# Engineering an antibody Fv against ribosomal protein L17

The surface that this antibody covered on L17, a protein of the bacterial 50S ribosomal subunit, combined helices bearing both polar and nonpolar side chains with β-strands and a neighbouring loop rich in basic residues.

Target sequence: MKHRNGNKKLNLPTDQRLALIKQLVRNLVSNKSIKTTSARAKQASQFAEKLITIAKNDTVVNRRHAFKLINNKEFVKLLFNIASSYKERDGGYTRIIKCGLRKGDSAEMSMLELV

Starting Fv: VH: QVQLVQSGAEVKKPGSSVKVSCKASGGIFYFFALGWVRQAPGQGLEWVGSVVPLSGTANYARKFQGRVTITADKSSNIAYMELTSLRFEDTAVYYCARAIVEIPDPGTVLPLNLDNVWGQGTTVTVSS VL: QSALTQPPSASGSPGQSVTISCTGTYNDIGGDNSVSWYQQHAGKVPKLMIFEVSRRPSGVPDRFSGSKSGNTASLTVSGLQAEDEADYYCSSFDYSQNIIVFGGGTKLTVL

Backbone model:
């Protein structure tokens, strides 16, 4: 098996970087936990918290806004379902837990989780 | 609340094949990674393989390479594990389960461990 | 047989601590591998008790803890209770094969 070996920081073109962050967020919301590099976990956390903030108020406008950001109808439906559990919470919907260094490139790894 | 529901028990003759299904509900199937584990009577857990439904990528334990095929049908939300050239030693309960994943690169999903979403198990009995 | 070596049995009295070992190689335990522990009561599906070496899923009591040193991972059950009697399996992700590997299992008996 091959880990992605290379630089110690995110060196993807912007289009690929955004696609990866969206993939991470879709998996985070669907599976509650994912493992990735700490840099990517931070970026995915910020995007996920933005989406959850939008989804706390279930309106047609907010569903359209979320769809525009993530472009997946089934995901938007799931997002609004899970966001209802965060109505009493003002931020902090995710957490990042460091897991140590990946072999090969020594990238810092983290678990990104829904709280 | 994600649920995995497996097909019913099977009795098969040596040399035949079995195809076990695992239907997902309550989540977004193609964002999962699914693993297959078996447990022979009185024995431990044994990894069979996995599939990532979004890409169709499957990986198999070496012991089963050449005899197992694991697939996923995104339109029906069903994963399948087919085991061919059945032997008496293949008698076991076969489980599907959702994995916690690492995503190291775009399009790559690695099943690090199984979480707490398991199918109920499918008993496959190989007897003559 | 199994890729990871566990003792076939372990035992302890209520209130005591028991540690179950899981020994592999650099490629499956000793490196940067994800290590997990599953509890299985008779006739039940396995339950995830520990993942990522030392993390507990929500709902798992803090008397369950995990660690690793070198090529050996350990599950420690402190304050042993009757309901802890079960089979325990370690597992790891083997990056060289892209598969999960399991230990042979340990039957924990509460005396």

All structures were computed, and every statement about binding rests on a prediction rather than a measurement. Numbering is sequential along each chain. Antibody residues carry the prefix VH or VL, and unprefixed residues belong to the target.

In the starting model, CDR-H3 formed main-chain hydrogen bonds with the strand containing Lys35. CDR-H1 lay against the helices around Ser30 and Phe75, while VL reached Lys35, Ile97, Lys103 and Met111. Each round introduced substitutions into the incumbent, the best design up to that point.

## Round 1

VL G31R was predicted to be neutral. The CDR-L1 glycine had only grazed Lys103, whereas arginine lay against it. Any gain may have been offset by the like charges or by contacts lost elsewhere, with Gln23 and Arg102. The starting design remained the incumbent.

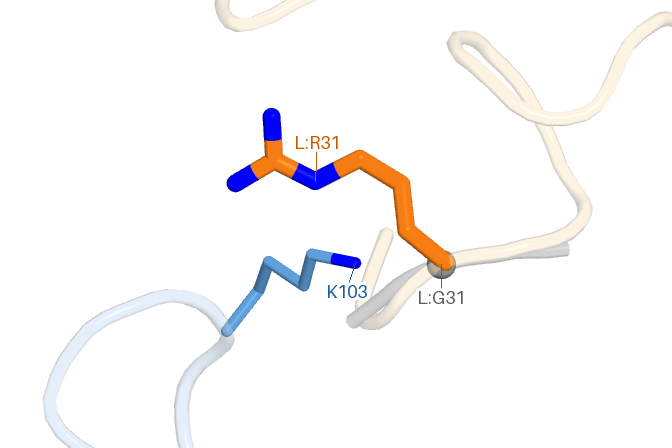
VL G31R beside Lys103, with the old residue in gray, the new side chain in orange and the target in blue. In every panel, a dashed line is a polar contact in that particular model; a bond that most other predictions lack is treated as absent in the text.

## Round 2

Together, VH I28Y, F32N and D105L were predicted to weaken binding greatly and were discarded. In CDR-H1, VH Ile28 had rested against Glu74, Phe75 and Leu78, but tyrosine missed Leu78. Nearby, VH Phe31 lost its contact with Ser30 and its backbone hydrogen bond to Asn31. The other substituted positions touched the target only lightly, before and after. A poorly seated CDR-H1 is a plausible cause, although no substitution was tested alone.

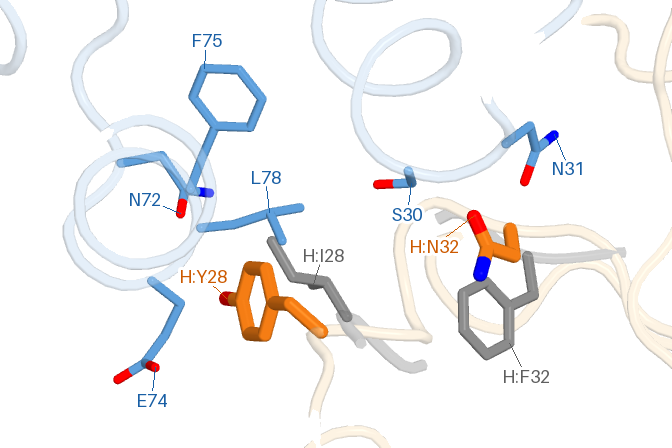
VH I28Y and F32N with Ser30, Asn31, Asn72, Glu74, Phe75 and Leu78.

## Round 3

VH V101Q was predicted to strengthen binding. This CDR-H3 position kept its main-chain hydrogen bond with Lys35, and the new amide formed a hydrogen bond to Asn27, which the short, nonpolar valine side chain could not do. Reaching Asn27 apparently outweighed the loss of contacts with Phe75 and Gln23 elsewhere. The variant became the incumbent.

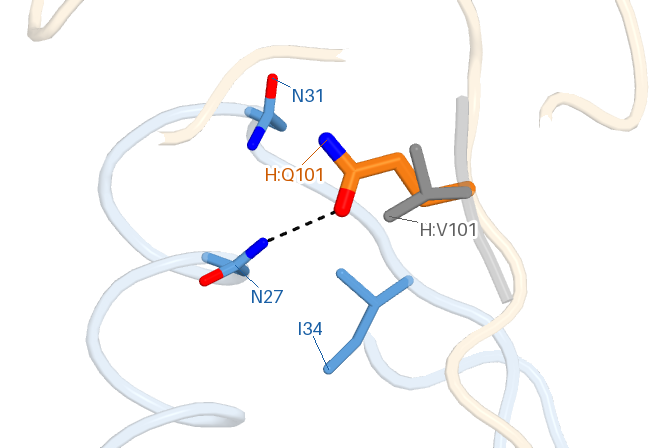
VH V101Q with Asn27, Asn31 and Ile34.

## Round 4

The predicted effect of VH F31T, VH R98Q and VL N27W was strongly negative, and the incumbent stood. VH Phe31 had lain against Arg26 and Ser30, with its backbone bonded to Asn31; threonine offered only a hydrogen bond to Ser30. VH position 98 stayed in marginal contact. The tryptophan met Lys103 and CDR-H3 gained polar interactions with Arg102, but these perhaps could not repay the loss of the aromatic ring from the helix.

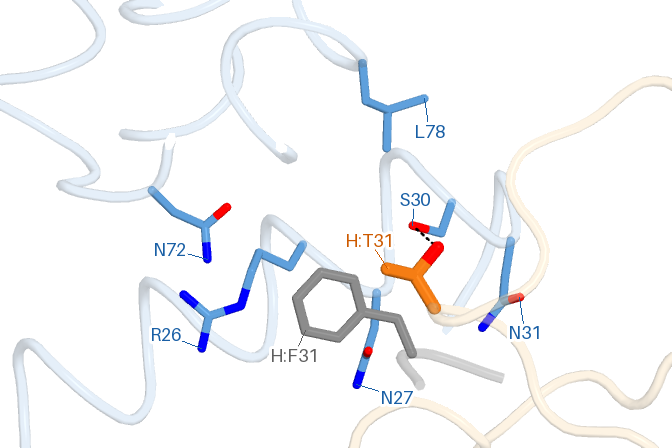
VH F31T with Arg26, Asn27, Ser30, Asn31, Asn72 and Leu78.

## Round 5

VL F93A was predicted to impair binding and was not kept. Neither residue at this CDR-L3 position made a persistent target contact, and the mixed changes elsewhere did not explain the result. The ring may have supported the antibody's own loops.

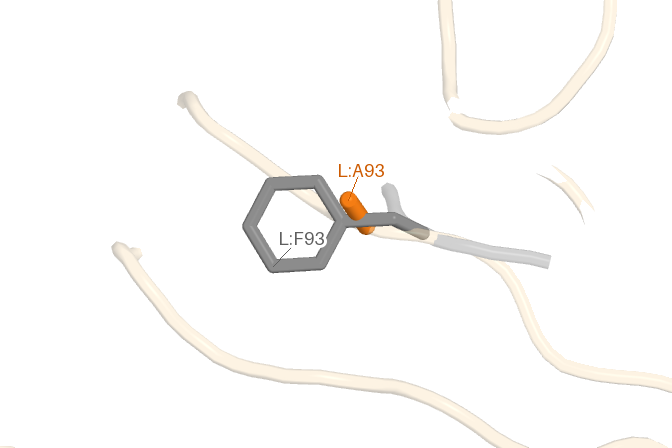
VL F93A, with no target residue near enough to be drawn.

## Round 6

With VH I103Y, the Fv was predicted to bind much more weakly. The CDR-H3 isoleucine had fitted against Leu24 and Asn27 while its backbone bonded to Lys35 and Thr36. Tyrosine preserved these interactions, reached Ile34 and formed a hydrogen bond to Asn27, while VH Gln101 switched from Asn27 to Asn31. Despite the added contacts, the larger ring may have crowded a site better suited to isoleucine, which was retained.

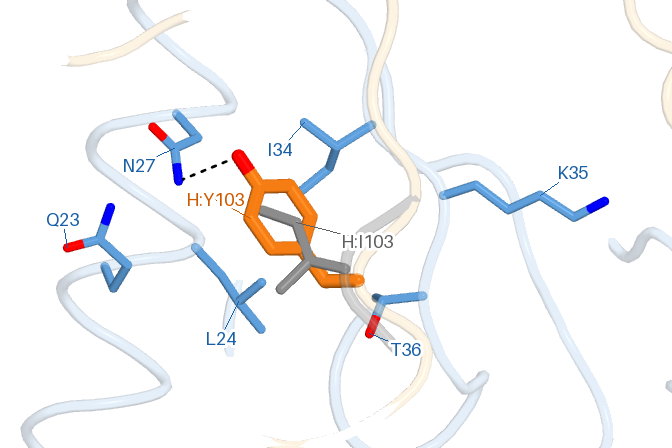
VH I103Y with Gln23, Leu24, Asn27, Ile34, Lys35 and Thr36.

## Round 7

VL D32S, R55Q and Y95F were jointly predicted to be highly deleterious. Serine gave up the contact that VL Asp32 had made with Lys103, including a hydrogen bond to the lysine's backbone. Glutamine stayed against Ile97 but lacked the arginine's salt bridge to Glu113. The phenylalanine gained contact with Lys103, apparently without making up for the aspartate. None was carried forward.

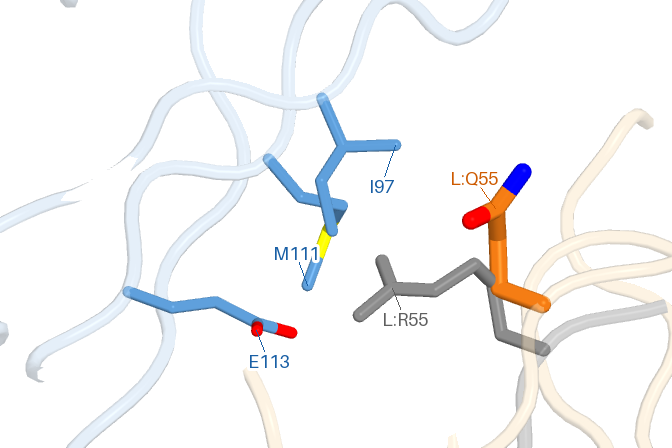
VL R55Q with Ile97, Met111 and Glu113.

## Round 8

Combining VH G107R, VH V109P and VL Y95Q was predicted to impair binding severely, so the incumbent was unchanged. Both VH positions lost their light contact with Gln23, VL position 95 moved from the edge of Lys35 to that of Lys103, and the antibody adopted a different pose. Removing a flexible glycine and adding a rigid proline could have reshaped CDR-H3.

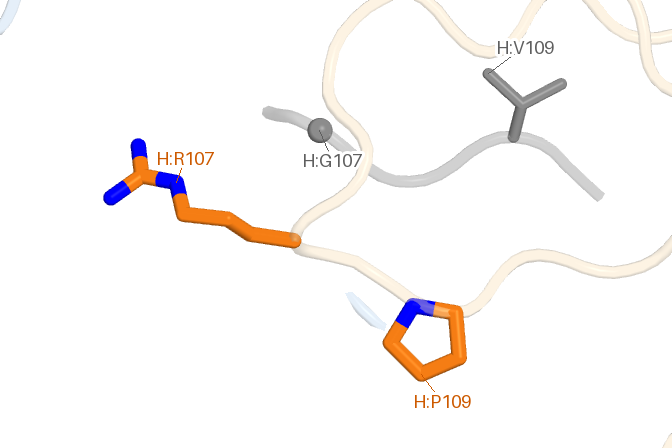
VH G107R and V109P, with the old binder superimposed on the new pose and no target residue within drawing range.

## Round 9

VH D105E was predicted to leave binding about the same, and aspartate stayed. It had formed a salt bridge with Arg40, whereas the longer glutamate only brushed Arg40 and Leu20. A new hydrogen bond from the VH Gly107 backbone to Gln23 may have compensated.

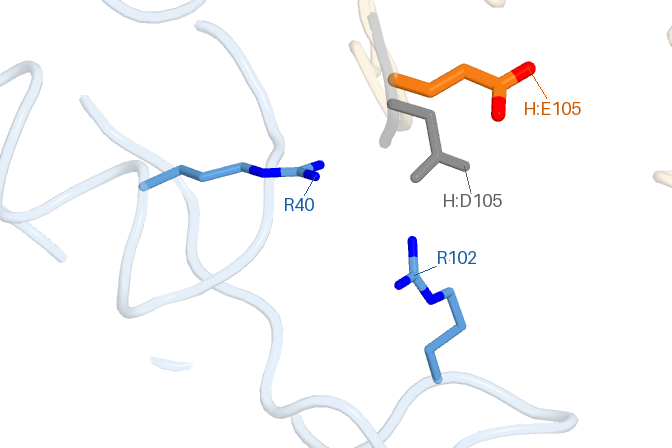
VH D105E with Arg40 and Arg102.

## Round 10

VH I103G had a strongly negative predicted effect and was rejected. The complex could not be modelled with confidence, so its contacts were uncertain. Glycine removed the side chain that had met Leu24 and Asn27, and probably loosened the backbone that bonded to Lys35 and Thr36. Taken with round 6, this suggested a need for a nonpolar side chain of intermediate size.

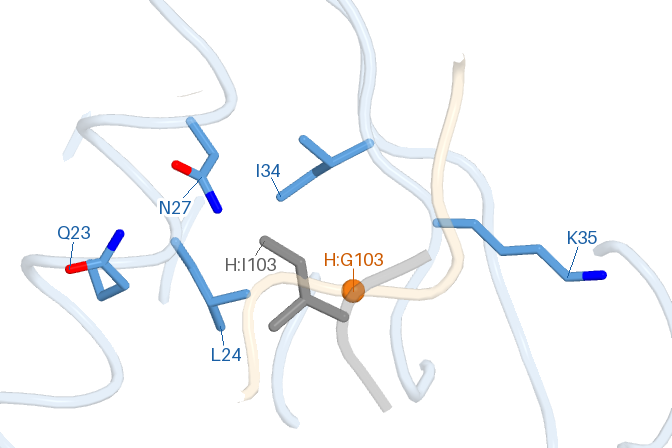
VH I103G with Gln23, Leu24, Asn27, Ile34 and Lys35.

## Round 11

The variant carrying VH Y30E, VH L112I and VL R55L was predicted to bind more tightly and became the incumbent. VH position 30 exchanged a hydrogen bond to Glu74 for a glancing contact with Asn72, and VH position 112 remained against Lys35. VL Leu55 kept the contact with Ile97, shedding both the salt bridge to Glu113 and the arginine's proximity to the like-charged Arg95. The VH Gly107 backbone also bonded to Gln23.

Leucine suits a nonpolar neighbour such as Ile97, and relief of repulsion may have helped. However, glutamine had also removed that charge in round 7, with different partners, so the credit belonged to the set.

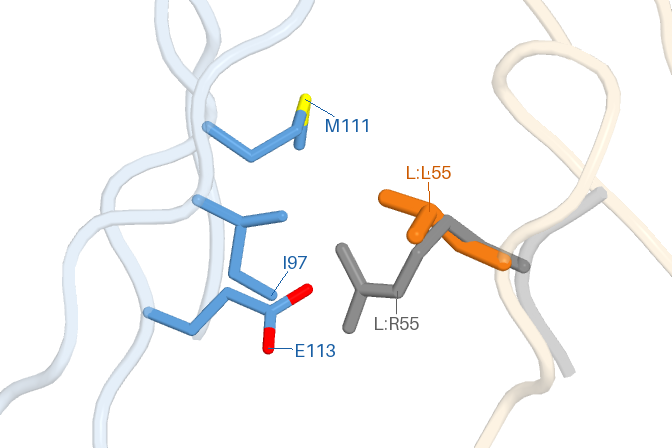
VL R55L with Ile97, Met111 and Glu113.

## Round 12

The predicted effect of VL D32N was neutral, and it was not adopted. Asparagine lost the aspartate's contacts with Arg102 and Lys103, while VL Ser34 gained a hydrogen bond to Lys35 and VH Pro106 reached Leu12. The aspartate's contacts thus appeared replaceable, which cautions against blaming their loss alone for round 7.

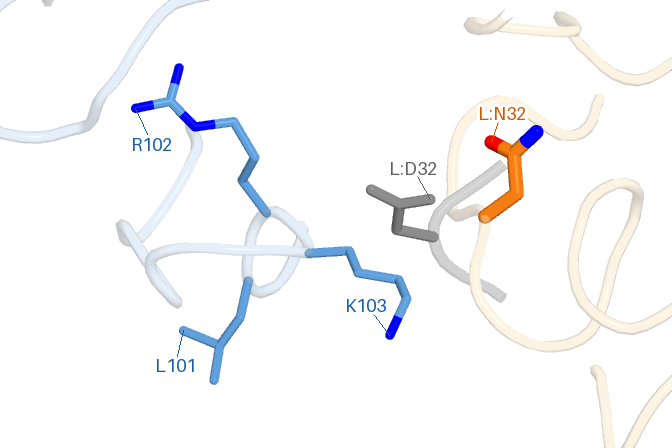
VL D32N with Leu101, Arg102 and Lys103.

## Round 13

VH Q101I, P106D and V109I together made little difference to predicted binding and were not retained. VH Ile101 replaced the hydrogen bond to Asn27 with close contact against Asn27 and Ile34, perhaps another way to fill the same space. The aspartate lost the proline's contact with Leu20, and the VH Pro104 backbone released Arg40. VH position 109 stayed at the fringe of Gln23 and Asn27.

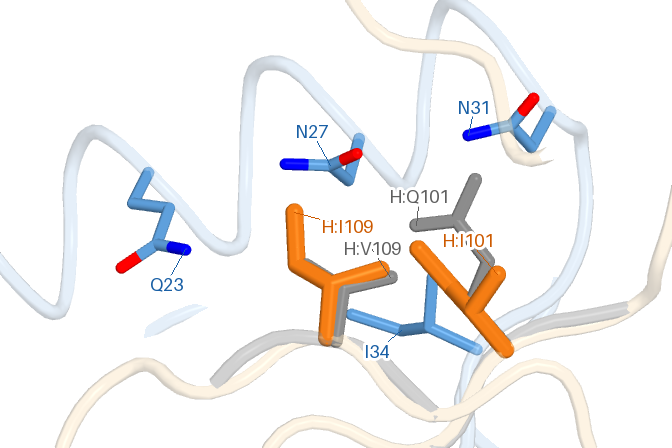
VH Q101I and V109I with Gln23, Asn27, Asn31 and Ile34.

## Round 14

VH I112D, VL D32F and VL E52Y were predicted to weaken binding sharply and were discarded. The salt bridge to Lys35 moved from VL Glu52 to VH Asp112, although the tyrosine still touched Lys35, Cys99 and Met111. The phenylalanine met Leu101 and Lys103 without the former hydrogen bond, and VL Tyr26 lost Lys103. Lysine has a hydrocarbon stem and a charged tip, and the earlier placement of aliphatic and acidic partners may have matched Lys35 better.

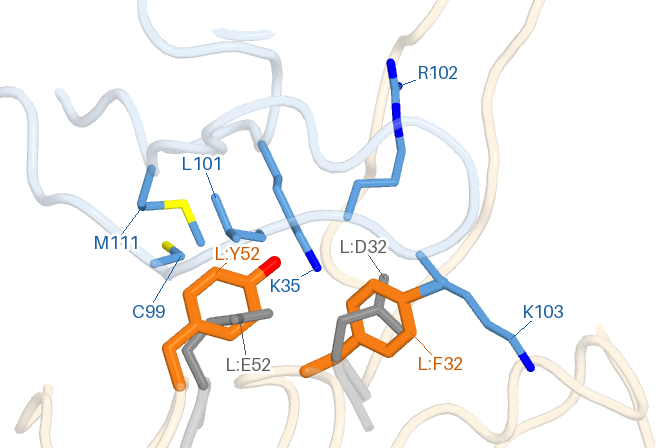
VL E52Y and D32F with Lys35, Cys99, Leu101, Arg102, Lys103 and Met111.

## Round 15

The combination of VH I28S, F31Y and Q101S was predicted to be deleterious, leaving the incumbent in place. VH Ser28 no longer contacted Glu74, Phe75 or Leu78, and VH Ser101 held Lys35 through its backbone but lost Asn27. Tyrosine preserved most of the phenylalanine's interactions and formed a hydrogen bond to Asn72, making the two shortened side chains the likelier causes.

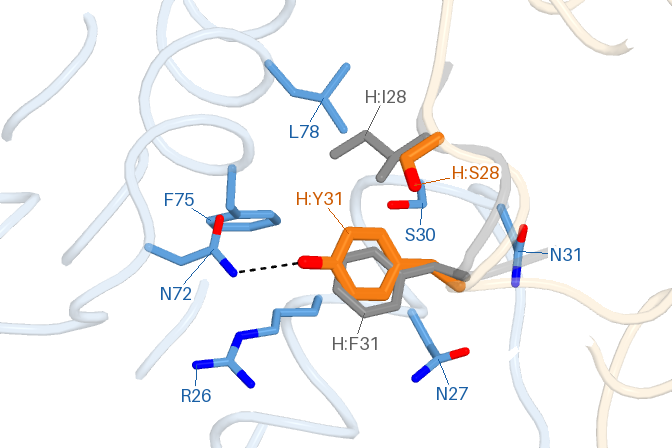
VH F31Y and I28S with Arg26, Ser30, Asn31, Asn72, Phe75 and Leu78.

## Round 16

VH F31W, VH F32L and VL Y26K were predicted to be neutral as a group and were not kept. Tryptophan retained Arg26, Asn72 and the backbone bond to Asn31, and traded Ser30 for Phe75, which VH Ile28 relinquished. VH position 32 remained peripheral, and the lysine only skimmed Lys103, where tyrosine had rested. The helical surface seemed to tolerate a different aromatic ring.

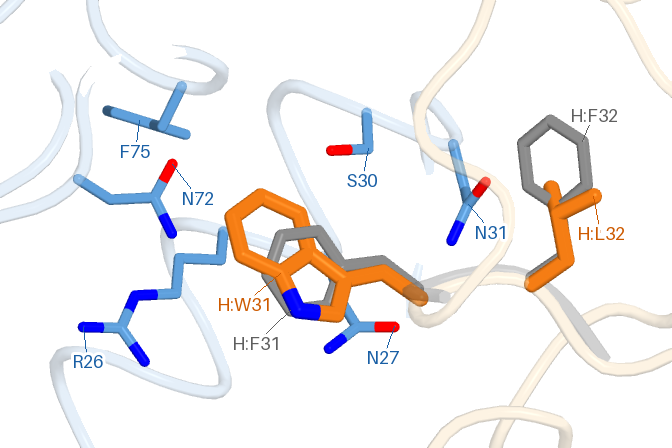
VH F31W and F32L with Arg26, Asn27, Ser30, Asn31, Asn72 and Phe75.

## Round 17

VH A58T, P104D and V109I were predicted to be beneficial and were carried forward. VH position 58, in CDR-H2, had no lasting target contact in either form, and VH position 109 stayed marginal. The proline's backbone had bonded to Arg40, whereas the aspartate merely grazed Leu20. VH Asp105 replaced VH Pro106 against Leu20. Added negative charge near a basic surface, or a freer loop, may have helped, but the contacts gave no clear explanation.

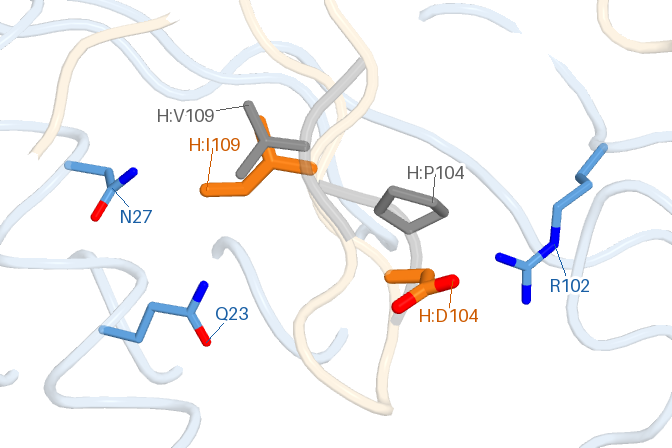
VH P104D and V109I with Gln23, Asn27 and Arg102.

## The resulting design

The best design came from round 17: VH: QVQLVQSGAEVKKPGSSVKVSCKASGGIFEFFALGWVRQAPGQGLEWVGSVVPLSGTTNYARKFQGRVTITADKSSNIAYMELTSLRFEDTAVYYCARAIQEIDDPGTILPINLDNVWGQGTTVTVSS VL: QSALTQPPSASGSPGQSVTISCTGTYNDIGGDNSVSWYQQHAGKVPKLMIFEVSLRPSGVPDRFSGSKSGNTASLTVSGLQAEDEADYYCSSFDYSQNIIVFGGGTKLTVL

It carried VH Y30E, A58T, V101Q, P104D, V109I and L112I, together with VL R55L. Its interface was modelled with confidence, and it was predicted to bind much more tightly than the starting Fv.

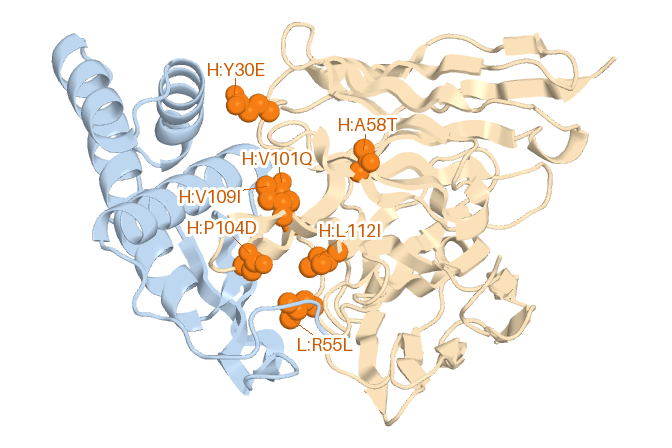
The whole final complex, with the target in pale blue, the binder in pale orange and the substituted side chains as orange spheres.

## What the predictions favored

The predictions favored a CDR-H3 whose backbone bonded to Lys35 and Thr36, with isoleucine at VH 103 against Leu24 and Asn27. At VH 101 they favored a side chain able to reach Asn27, with the clearest evidence for glutamine.

Evidence elsewhere came mostly from combined substitutions. On the helices, it pointed to a branched nonpolar residue at VH 28 and an aromatic one at VH 31. Around Lys35, it supported an aliphatic residue at VH 112 and glutamate at VL 52, while leucine at VL 55 suited Ile97. The contacts with Lys103 appeared more adaptable.

The predictions disfavored glycine or tyrosine at VH 103 and alanine at VL 93, even though that position lay outside the interface. They also disfavored sets that shortened the CDR-H1 anchors, relocated the Lys35 salt bridge, or placed arginine at VH 107 with proline at VH 109.